# Designing a minibinder against a Hydrogenobaculum phage protein

The target was a phage protein from an unclassified Hydrogenobaculum.

Target sequence: MEKLELPKDIKDKILATCVNKVLCLEAMKYVYLVKKDDGTLDVAEEFDNIDYHALWFVVLSVVNKARRLLRGESIEDI

Starting binder: SPRAAAEYAVNQFRTLVRRGRPRAAEDLLEDVRDYQRQLDPEEVAEFRRHLRRYARRLDPESARRLLAALD

Folding the sequences together gives this model.
């Protein structure tokens, strides 16, 4: 599986929904796209600092938002 | 700590509701459920305790919606 950085337009859309933009930007460093063998994209994360619960929560939130955007959901609906 | 996650969740939920973003607010409730599933029982108890405390910052209906995510 190939590991790909989140596209800038997806990052910008996710950031627009965040209250704490600094924390959101930090969380995005741990979230990436994976290209599966069938050519479809999925979202994954590599967060290993699980004692940092606020950042951990935001990483999970970013994953879910990225998945919604890949499914074609509008930022205006988020 | 789970306390910090609880505070973040409350502030984010309040902002989304006040800005008229009801779908985004509902999505946050699912994020709360996903986060809880990652925690051990002691961390869940700590998270829930602080979420109830911070939820007092919300209007009663918003507090009810957010705390329902703990179920």
């Amino acid at each position: 599986m190939e590991k790909l950085e989140l596209p800038k337009d997806i990052k910008d859309k996710i950031l627009a929904t965040c209250v704490n933009k600094v924390l959101c930007l930090e969380a995005m460093k741990y979230v990436y796209l994976v290209k599966k063998d069938d050519g479809t994209l999925d979202v994954a994360e590599e967060f290993d600092n699980i004692d940092y619960h606020a950042l951990w929560f935001v990483v999970l939130s970013v994953v879910n938002k990225a998945r919604r955007l890949l499914r074609g959901e509008s930022i205006e609906d988020i | 700590s789970p306390r910090a996650a609880a505070e973040y969740a409350v502030n984010q939920f309040r902002t989304l509701v006040r800005r008229g973003r009801p779908r985004a607010a509902e999505d946050l409730l699912e994020d709360v459920r996903d986060y809880q599933r990652q925690l051990d029982p002691e961390e869940v108890a700590e998270f829930r305790r602080h979420l109830r405390r911070y939820a007092r910052r919300l209007d009663p209906e918003s507090a009810r919606r957010l705390l329902a995510a703990l179920d």

Every structure and binding effect described here was computed, not measured.

## The first two helices and the His53–Trp56 patch

The first variant carried A5F. Ala5, in the binder's first helix, lay against the target's His53. Put simply, the swap was predicted to make the binder stick far less tightly. No reliable bound structure emerged, perhaps because a phenyl ring could not fit where a methyl group had sat. The starting design remained the parent, the design on which each new variant was built.

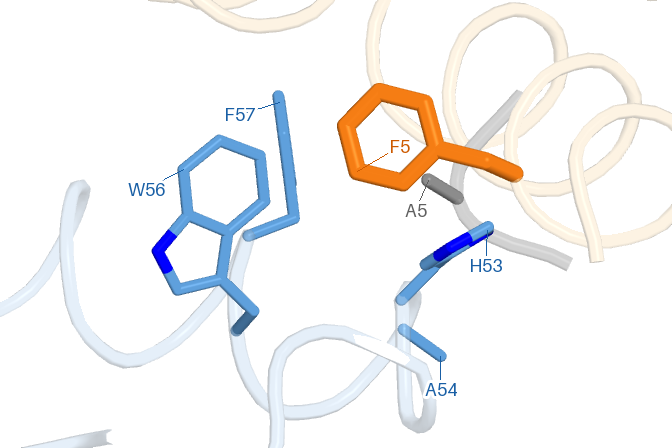
A5F, with the old side chain in gray, the new one in orange and target His53, Ala54, Trp56 and Phe57 in blue. In every panel, a dashed line is a polar contact in that particular model; the text follows the consensus of the predictions, so the two can differ.

Next came Q12E with D34Y. Gln12 touched target Val19 and hydrogen-bonded to the backbone at Thr17 and Val19, while Asp34, in helix 2, hydrogen-bonded to target Asn64. From what the model said, the pair likely had little effect on binding, and the parent stayed. Glu12 held only Val19, and Tyr34 lay against target Leu60 and Asn64 and bonded to Arg67. Binder Arg21 lost its backbone bonds to the target, so gains and losses may have cancelled.

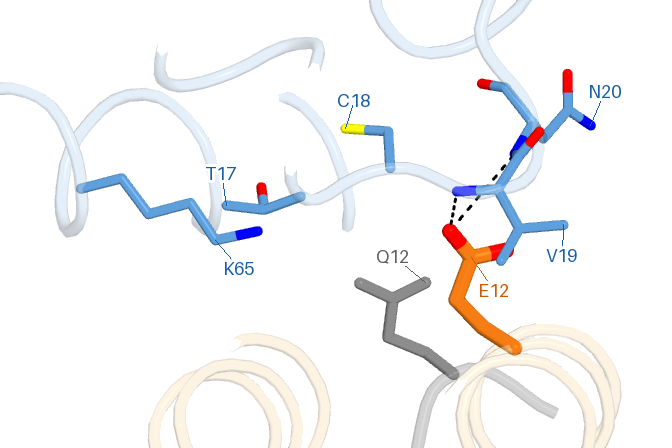
Q12E beside target Thr17, Cys18, Val19 and Asn20.

D34S, Q38L and E43Y were tried together. Asp34 bonded to target Asn64, Gln38 rested on Trp56, and Glu43, in helix 3, bonded to His53. Predicted target engagement fell far below the parent's, and the variant was dropped. The model found no dependable way to place it. Disturbing two hydrogen bonds at once may have been costly, but no single swap could be blamed.

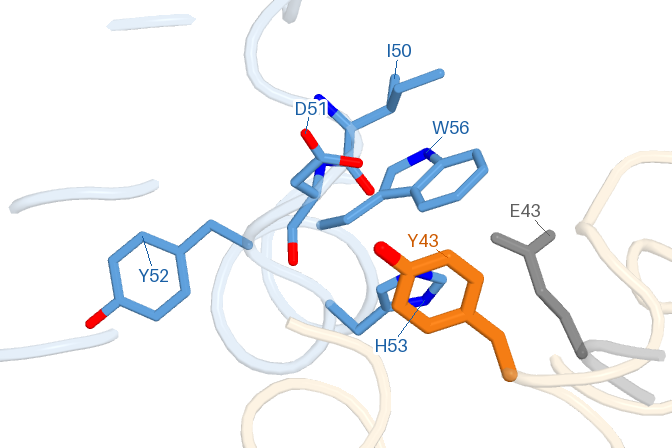
E43Y, overlaid on the parent's pose, near target Asp51, Tyr52, His53 and Trp56.

## Along helix 2

A24L enlarged a residue near the start of helix 2 that touched the target's Ile78. Our model suggested that it enhanced recognition of the target, and it became the parent. Leu24 reached target Thr17, while binder Leu16 met Val19 and binder Arg21 formed a salt bridge with Glu76. Some polar contacts were lost, including the salt bridge from binder Arg23 to Asp77, but the added nonpolar packing probably outweighed them.

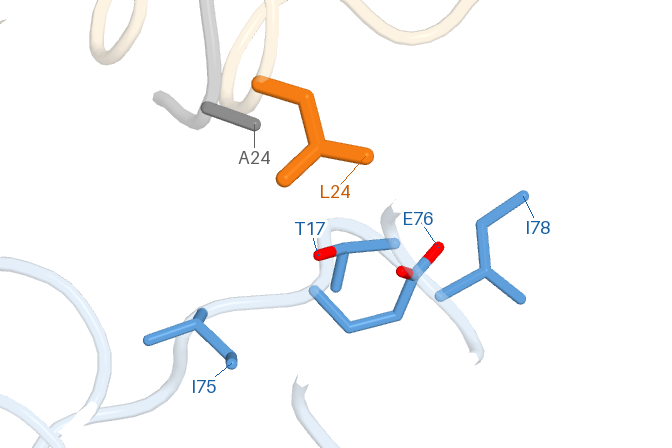
A24L among target Thr17, Ile75, Glu76 and Ile78.

At the other end of that helix, Q38H replaced the glutamine resting on target Trp56. The binder was predicted to stick more tightly, and the swap was carried forward. His38 touched both Trp56 and Leu60. Its flat, partly polar ring plausibly covered this hydrophobic patch better while tolerating exposure to water.

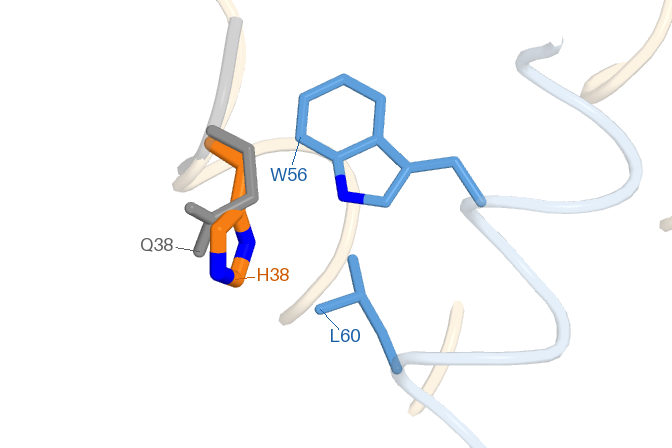
Q38H with target Trp56 and Leu60.

P22L, R23Y and L24Y rewrote the start of helix 2. Pro22 grazed target Asp77, Arg23 lay against it, and Leu24 touched Thr17; the backbones of Arg23 and Leu24 also hydrogen-bonded to Asp77. According to the model, the trio likely diminished binding greatly, and it was not kept. No trustworthy complex was obtained. Three bulky replacements in a row may have crowded the target's C-terminal tail.

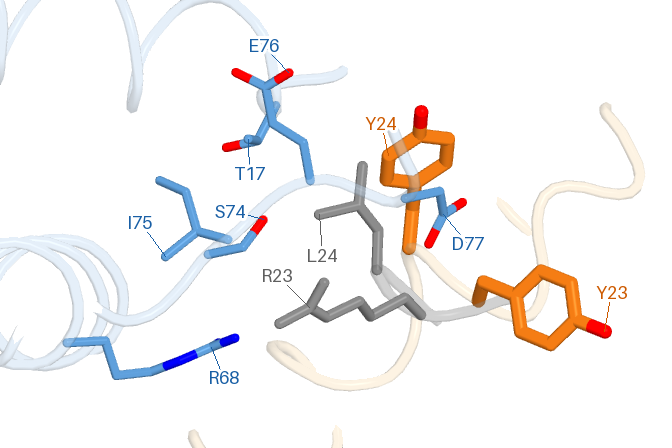
R23Y and L24Y, overlaid on the parent's pose, near target Thr17, Arg68 and the stretch from Ser74 to Asp77.

## Helix 1 and the Val19 loop

P2I, Q12E and L16H all fell in helix 1. Pro2 touched target His53, and Gln12 and Leu16 both touched Val19. Computed target engagement improved, and this variant became the parent. Ile2 stayed on His53, Glu12 added hydrogen bonds to the backbone of Val19 and Asn20, and His16 bonded to the backbone of Thr17. Polar side chains may have suited this loop's exposed backbone, although the swaps shared the credit and Q12E had brought no gain alongside D34Y.

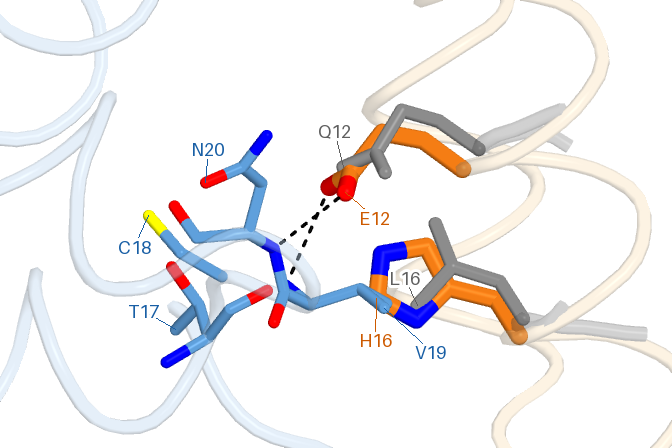
Q12E and L16H along target Thr17, Cys18, Val19 and Asn20.

## Around Phe57 and the edges of the site

L28V shortened a helix 2 residue that leaned on the target's Phe57. Our model suggested that recognition was essentially unaffected, so the parent stood. Val28 only brushed the ring. Other binder residues also surrounded Phe57, which may have made this contact dispensable.

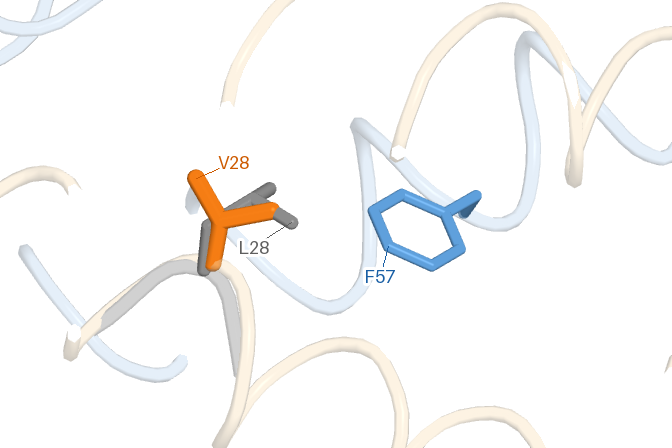
L28V next to target Phe57.

R21Q removed the charge from a binder loop residue that formed a salt bridge with target Glu76. Put simply, the binder was expected to stick about as before, and the swap was not adopted. Gln21 settled against target Asp77, which also gained a bond to the backbone of binder Leu24. The salt bridge was apparently replaceable, as exposed ones often are.

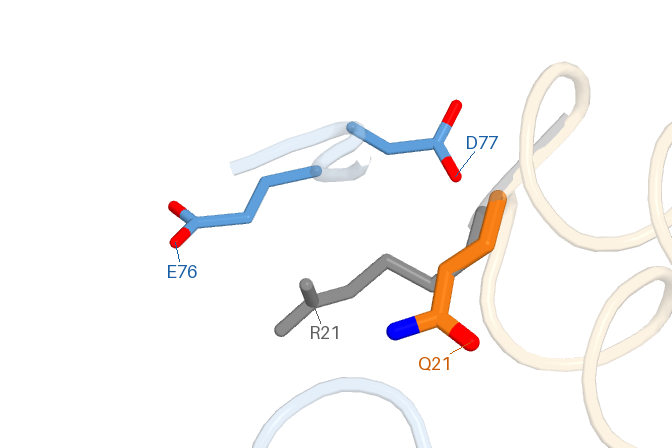
R21Q near target Glu76 and Asp77.

I2N, L28D and H38E made the interface more polar. Ile2 touched target His53, Leu28 touched Phe57, and His38 covered Trp56 and Leu60. From what the model said, binding likely changed little, and the parent was retained. Asn2 and Glu38 kept their positions' partners, while Asp28 made no lasting contact. This again suggested that position 28 mattered little, and that reaching both Trp56 and Leu60 might count for more at position 38 than having a ring.

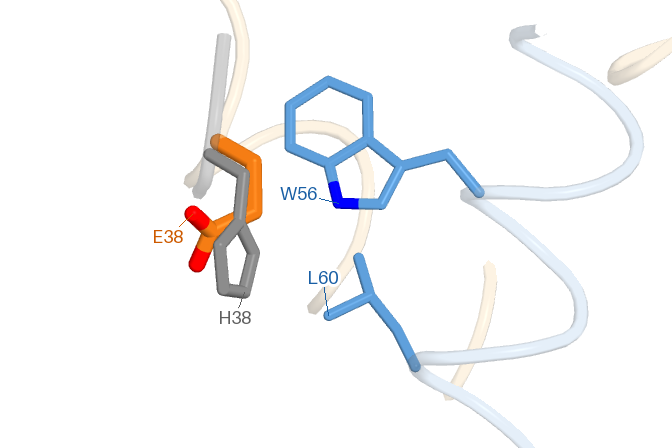
H38E with target Trp56 and Leu60.

T15H put a ring where a helix 1 threonine touched target Val19. Predicted engagement was comparable to the parent's, and Thr15 stayed. His15 touched the same valine and nothing more, so its extra size seemed to buy little. A few new contacts from binder residues 21, 23 and 24 to the target's tail brought no net benefit either.

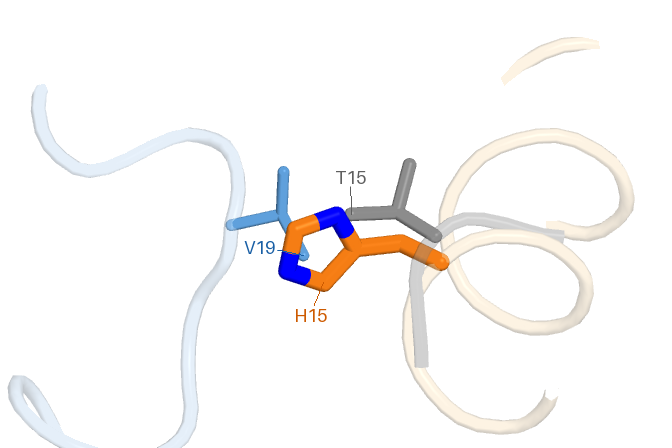
T15H beside target Val19.

A9P and D31S changed one residue in each of the first two helices. Both Ala9 and Asp31 touched target Phe57, and Asp31 also lay against Ser61 and hydrogen-bonded to it. Our model suggested that the pair hindered recognition, and it was discarded. Pro9 and Ser31 still met Phe57, and Ser31 kept the hydrogen bond but fitted less closely against Ser61. Proline may have strained helix 1, or serine may have been too short; the variant could not separate these causes.

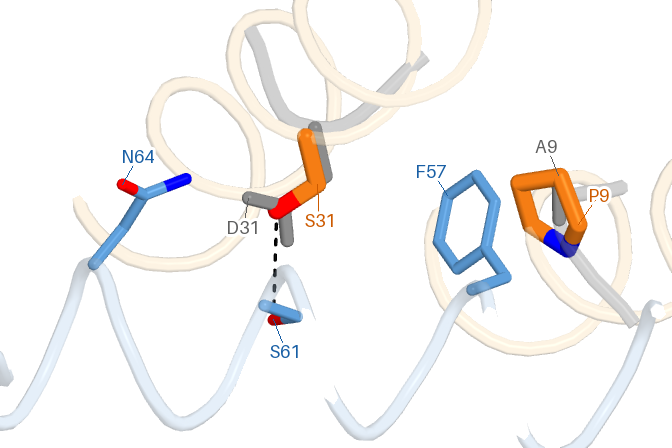
A9P and D31S with target Phe57, Ser61 and Asn64.

## Position 12 and the Val19 loop

E12A trimmed the glutamate that touched target Val19 and bonded to the backbone of Val19 and Asn20. The binder was predicted to stick much as before, and the parent was unchanged. Ala12 lost both hydrogen bonds but still touched Val19, as binder His16 now did too. Those bonds seemed to add little, so the earlier three-swap gain may have owed more to P2I or L16H.

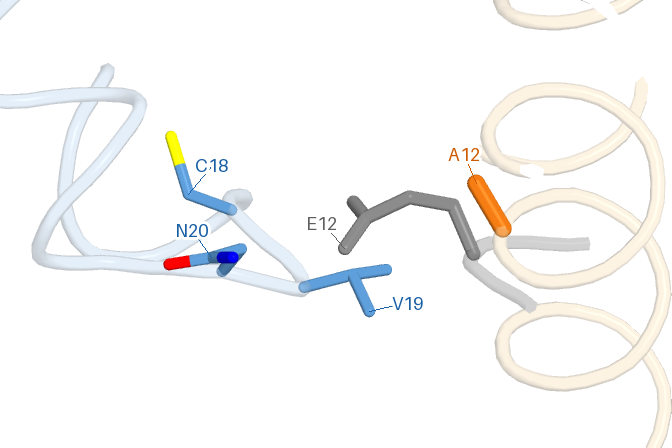
E12A beside target Cys18, Val19 and Asn20.

E12W put a much larger side chain in place of that same loop-bonded glutamate. By the model's account, it likely diminished binding, and Glu12 stayed. Trp12 spread over target Cys18, Val19, Asn20, Cys24 and Val58, while a backbone bond between binder Ser1 and target Asp51 disappeared. Since alanine had also given up the loop hydrogen bonds without penalty, bulk was the likelier problem, perhaps nudging helix 1 out of place despite the wider contact.

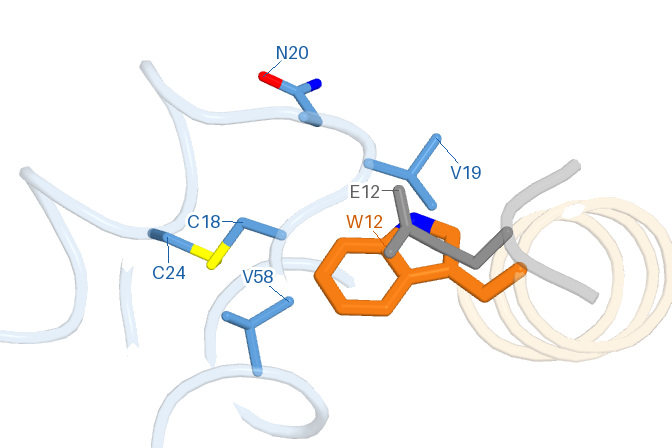
E12W among target Cys18, Val19, Asn20, Cys24 and Val58.

## Helix 2, from the target's tail to Ser61

P22V was paired with D27N. Pro22 rested on target Asp77, and Asp27 formed a salt bridge with target Arg68. Computed engagement improved, and the variant became the parent. Val22 made no persistent contact, but Asn27 lay against Arg68 and Ile78 and hydrogen-bonded to the backbone of Asp77 and Ile78. Binder Leu24 also reached Ile78, and Asp31 bonded to Asn64. An amide can donate hydrogen bonds as a carboxylate cannot and probably suited the acidic tail, though P22V may also have contributed.

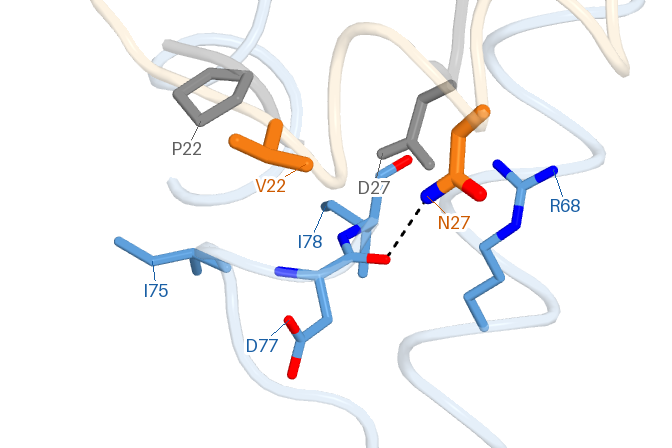
P22V and D27N near target Arg68, Ile75, Asp77 and Ile78.

S1Q, N27R and Y35I followed. Ser1 skimmed target Asp51, His53 and Ala54, and Asn27 held the tail's backbone. Tyr35 bonded to target His53 and lay against it, Phe57 and Leu60. Our model suggested that the set hindered recognition, and it was set aside. Gln1 touched Asp51 and His53. Arg27 formed salt bridges with target Glu73 and Asp77 but came close to the like-charged Arg68 and Arg71. Ile35 touched Trp56, Phe57 and Leu60 but lost His53. Either the repulsion or the missing tyrosine could have been responsible.

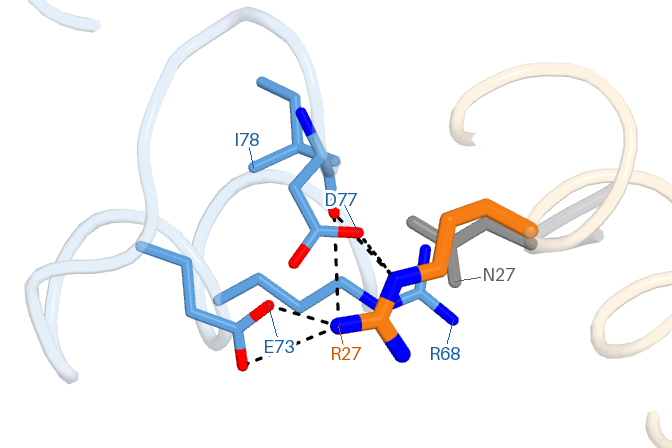
N27R among target Arg68, Glu73, Asp77 and Ile78.

R23V, D31L and L39A were also combined. Arg23 formed a salt bridge with target Asp77, Asp31 touched Phe57 and bonded to Ser61 and Asn64, and Leu39 grazed His53 and Trp56. Put simply, the binder was predicted to stick far less tightly, and the parent stayed. Val23 touched Asp77 without the charge pairing, and Ala39 hardly reached Trp56. Leu31 lay against Phe57, Leu60 and Ser61 but made no hydrogen bonds. Covering polar target groups with a leucine may have been costly, although that swap was never tested alone.

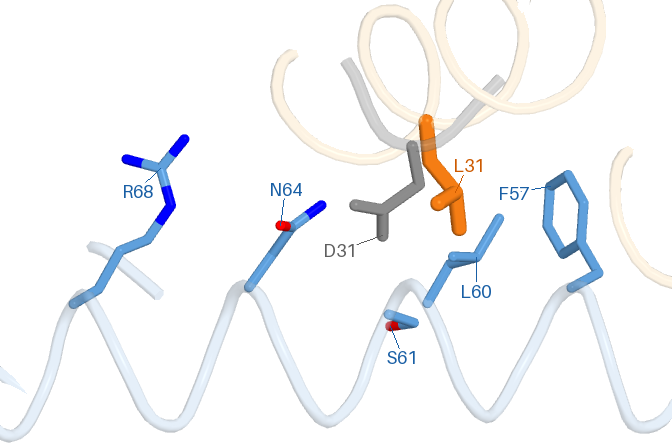
D31L with target Phe57, Leu60, Ser61, Asn64 and Arg68.

## What the target asks of a binder

The best design carried P2I, Q12E, L16H, P22V, A24L, D27N and Q38H. It was predicted to bind far better than the starting design, with a confidently modelled interface.

Final binder: SIRAAAEYAVNEFRTHVRRGRVRLAENLLEDVRDYQRHLDPEEVAEFRRHLRRYARRLDPESARRLLAALD

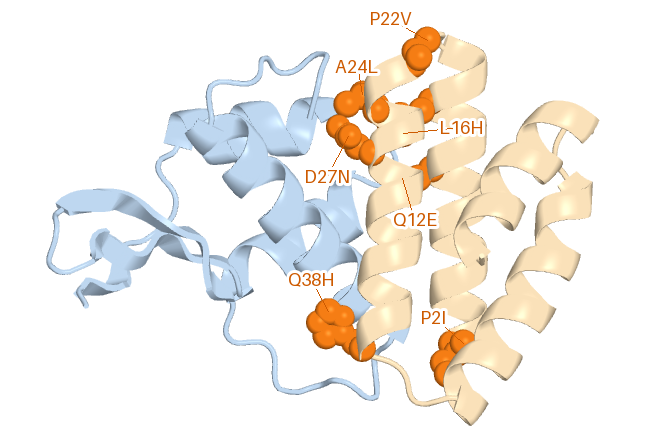
The whole final complex, with the target in pale blue, the binder in pale orange and side chains that differ from the start as orange spheres.

The predictions favored a binder that wrapped the target's Phe57 with Tyr8, Ala9, Asp31, Val32 and Tyr35, and met His53 with Ile2, a small residue at position 5 and the Tyr35 hydrogen bond. The two gains traced to single swaps came from wider packing: leucine at 24, by target Thr17, and histidine at 38, over Trp56 and Leu60. Evidence from combined swaps favored a neutral amide at 27 for the tail's backbone and aspartate at 31 for Ser61 and Asn64.

Binder positions 2, 15, 21 and 28 tolerated the alternatives tried, and position 12 accepted alanine or glutamate. The predictions argued most clearly against large aromatics at 5 and 12. Less certainly, they warned against proline at 9, several bulky swaps across 22 to 24, arginine at 27 beside the target's own arginines, and giving up the hydrogen-bonding side chains at 31 and 35.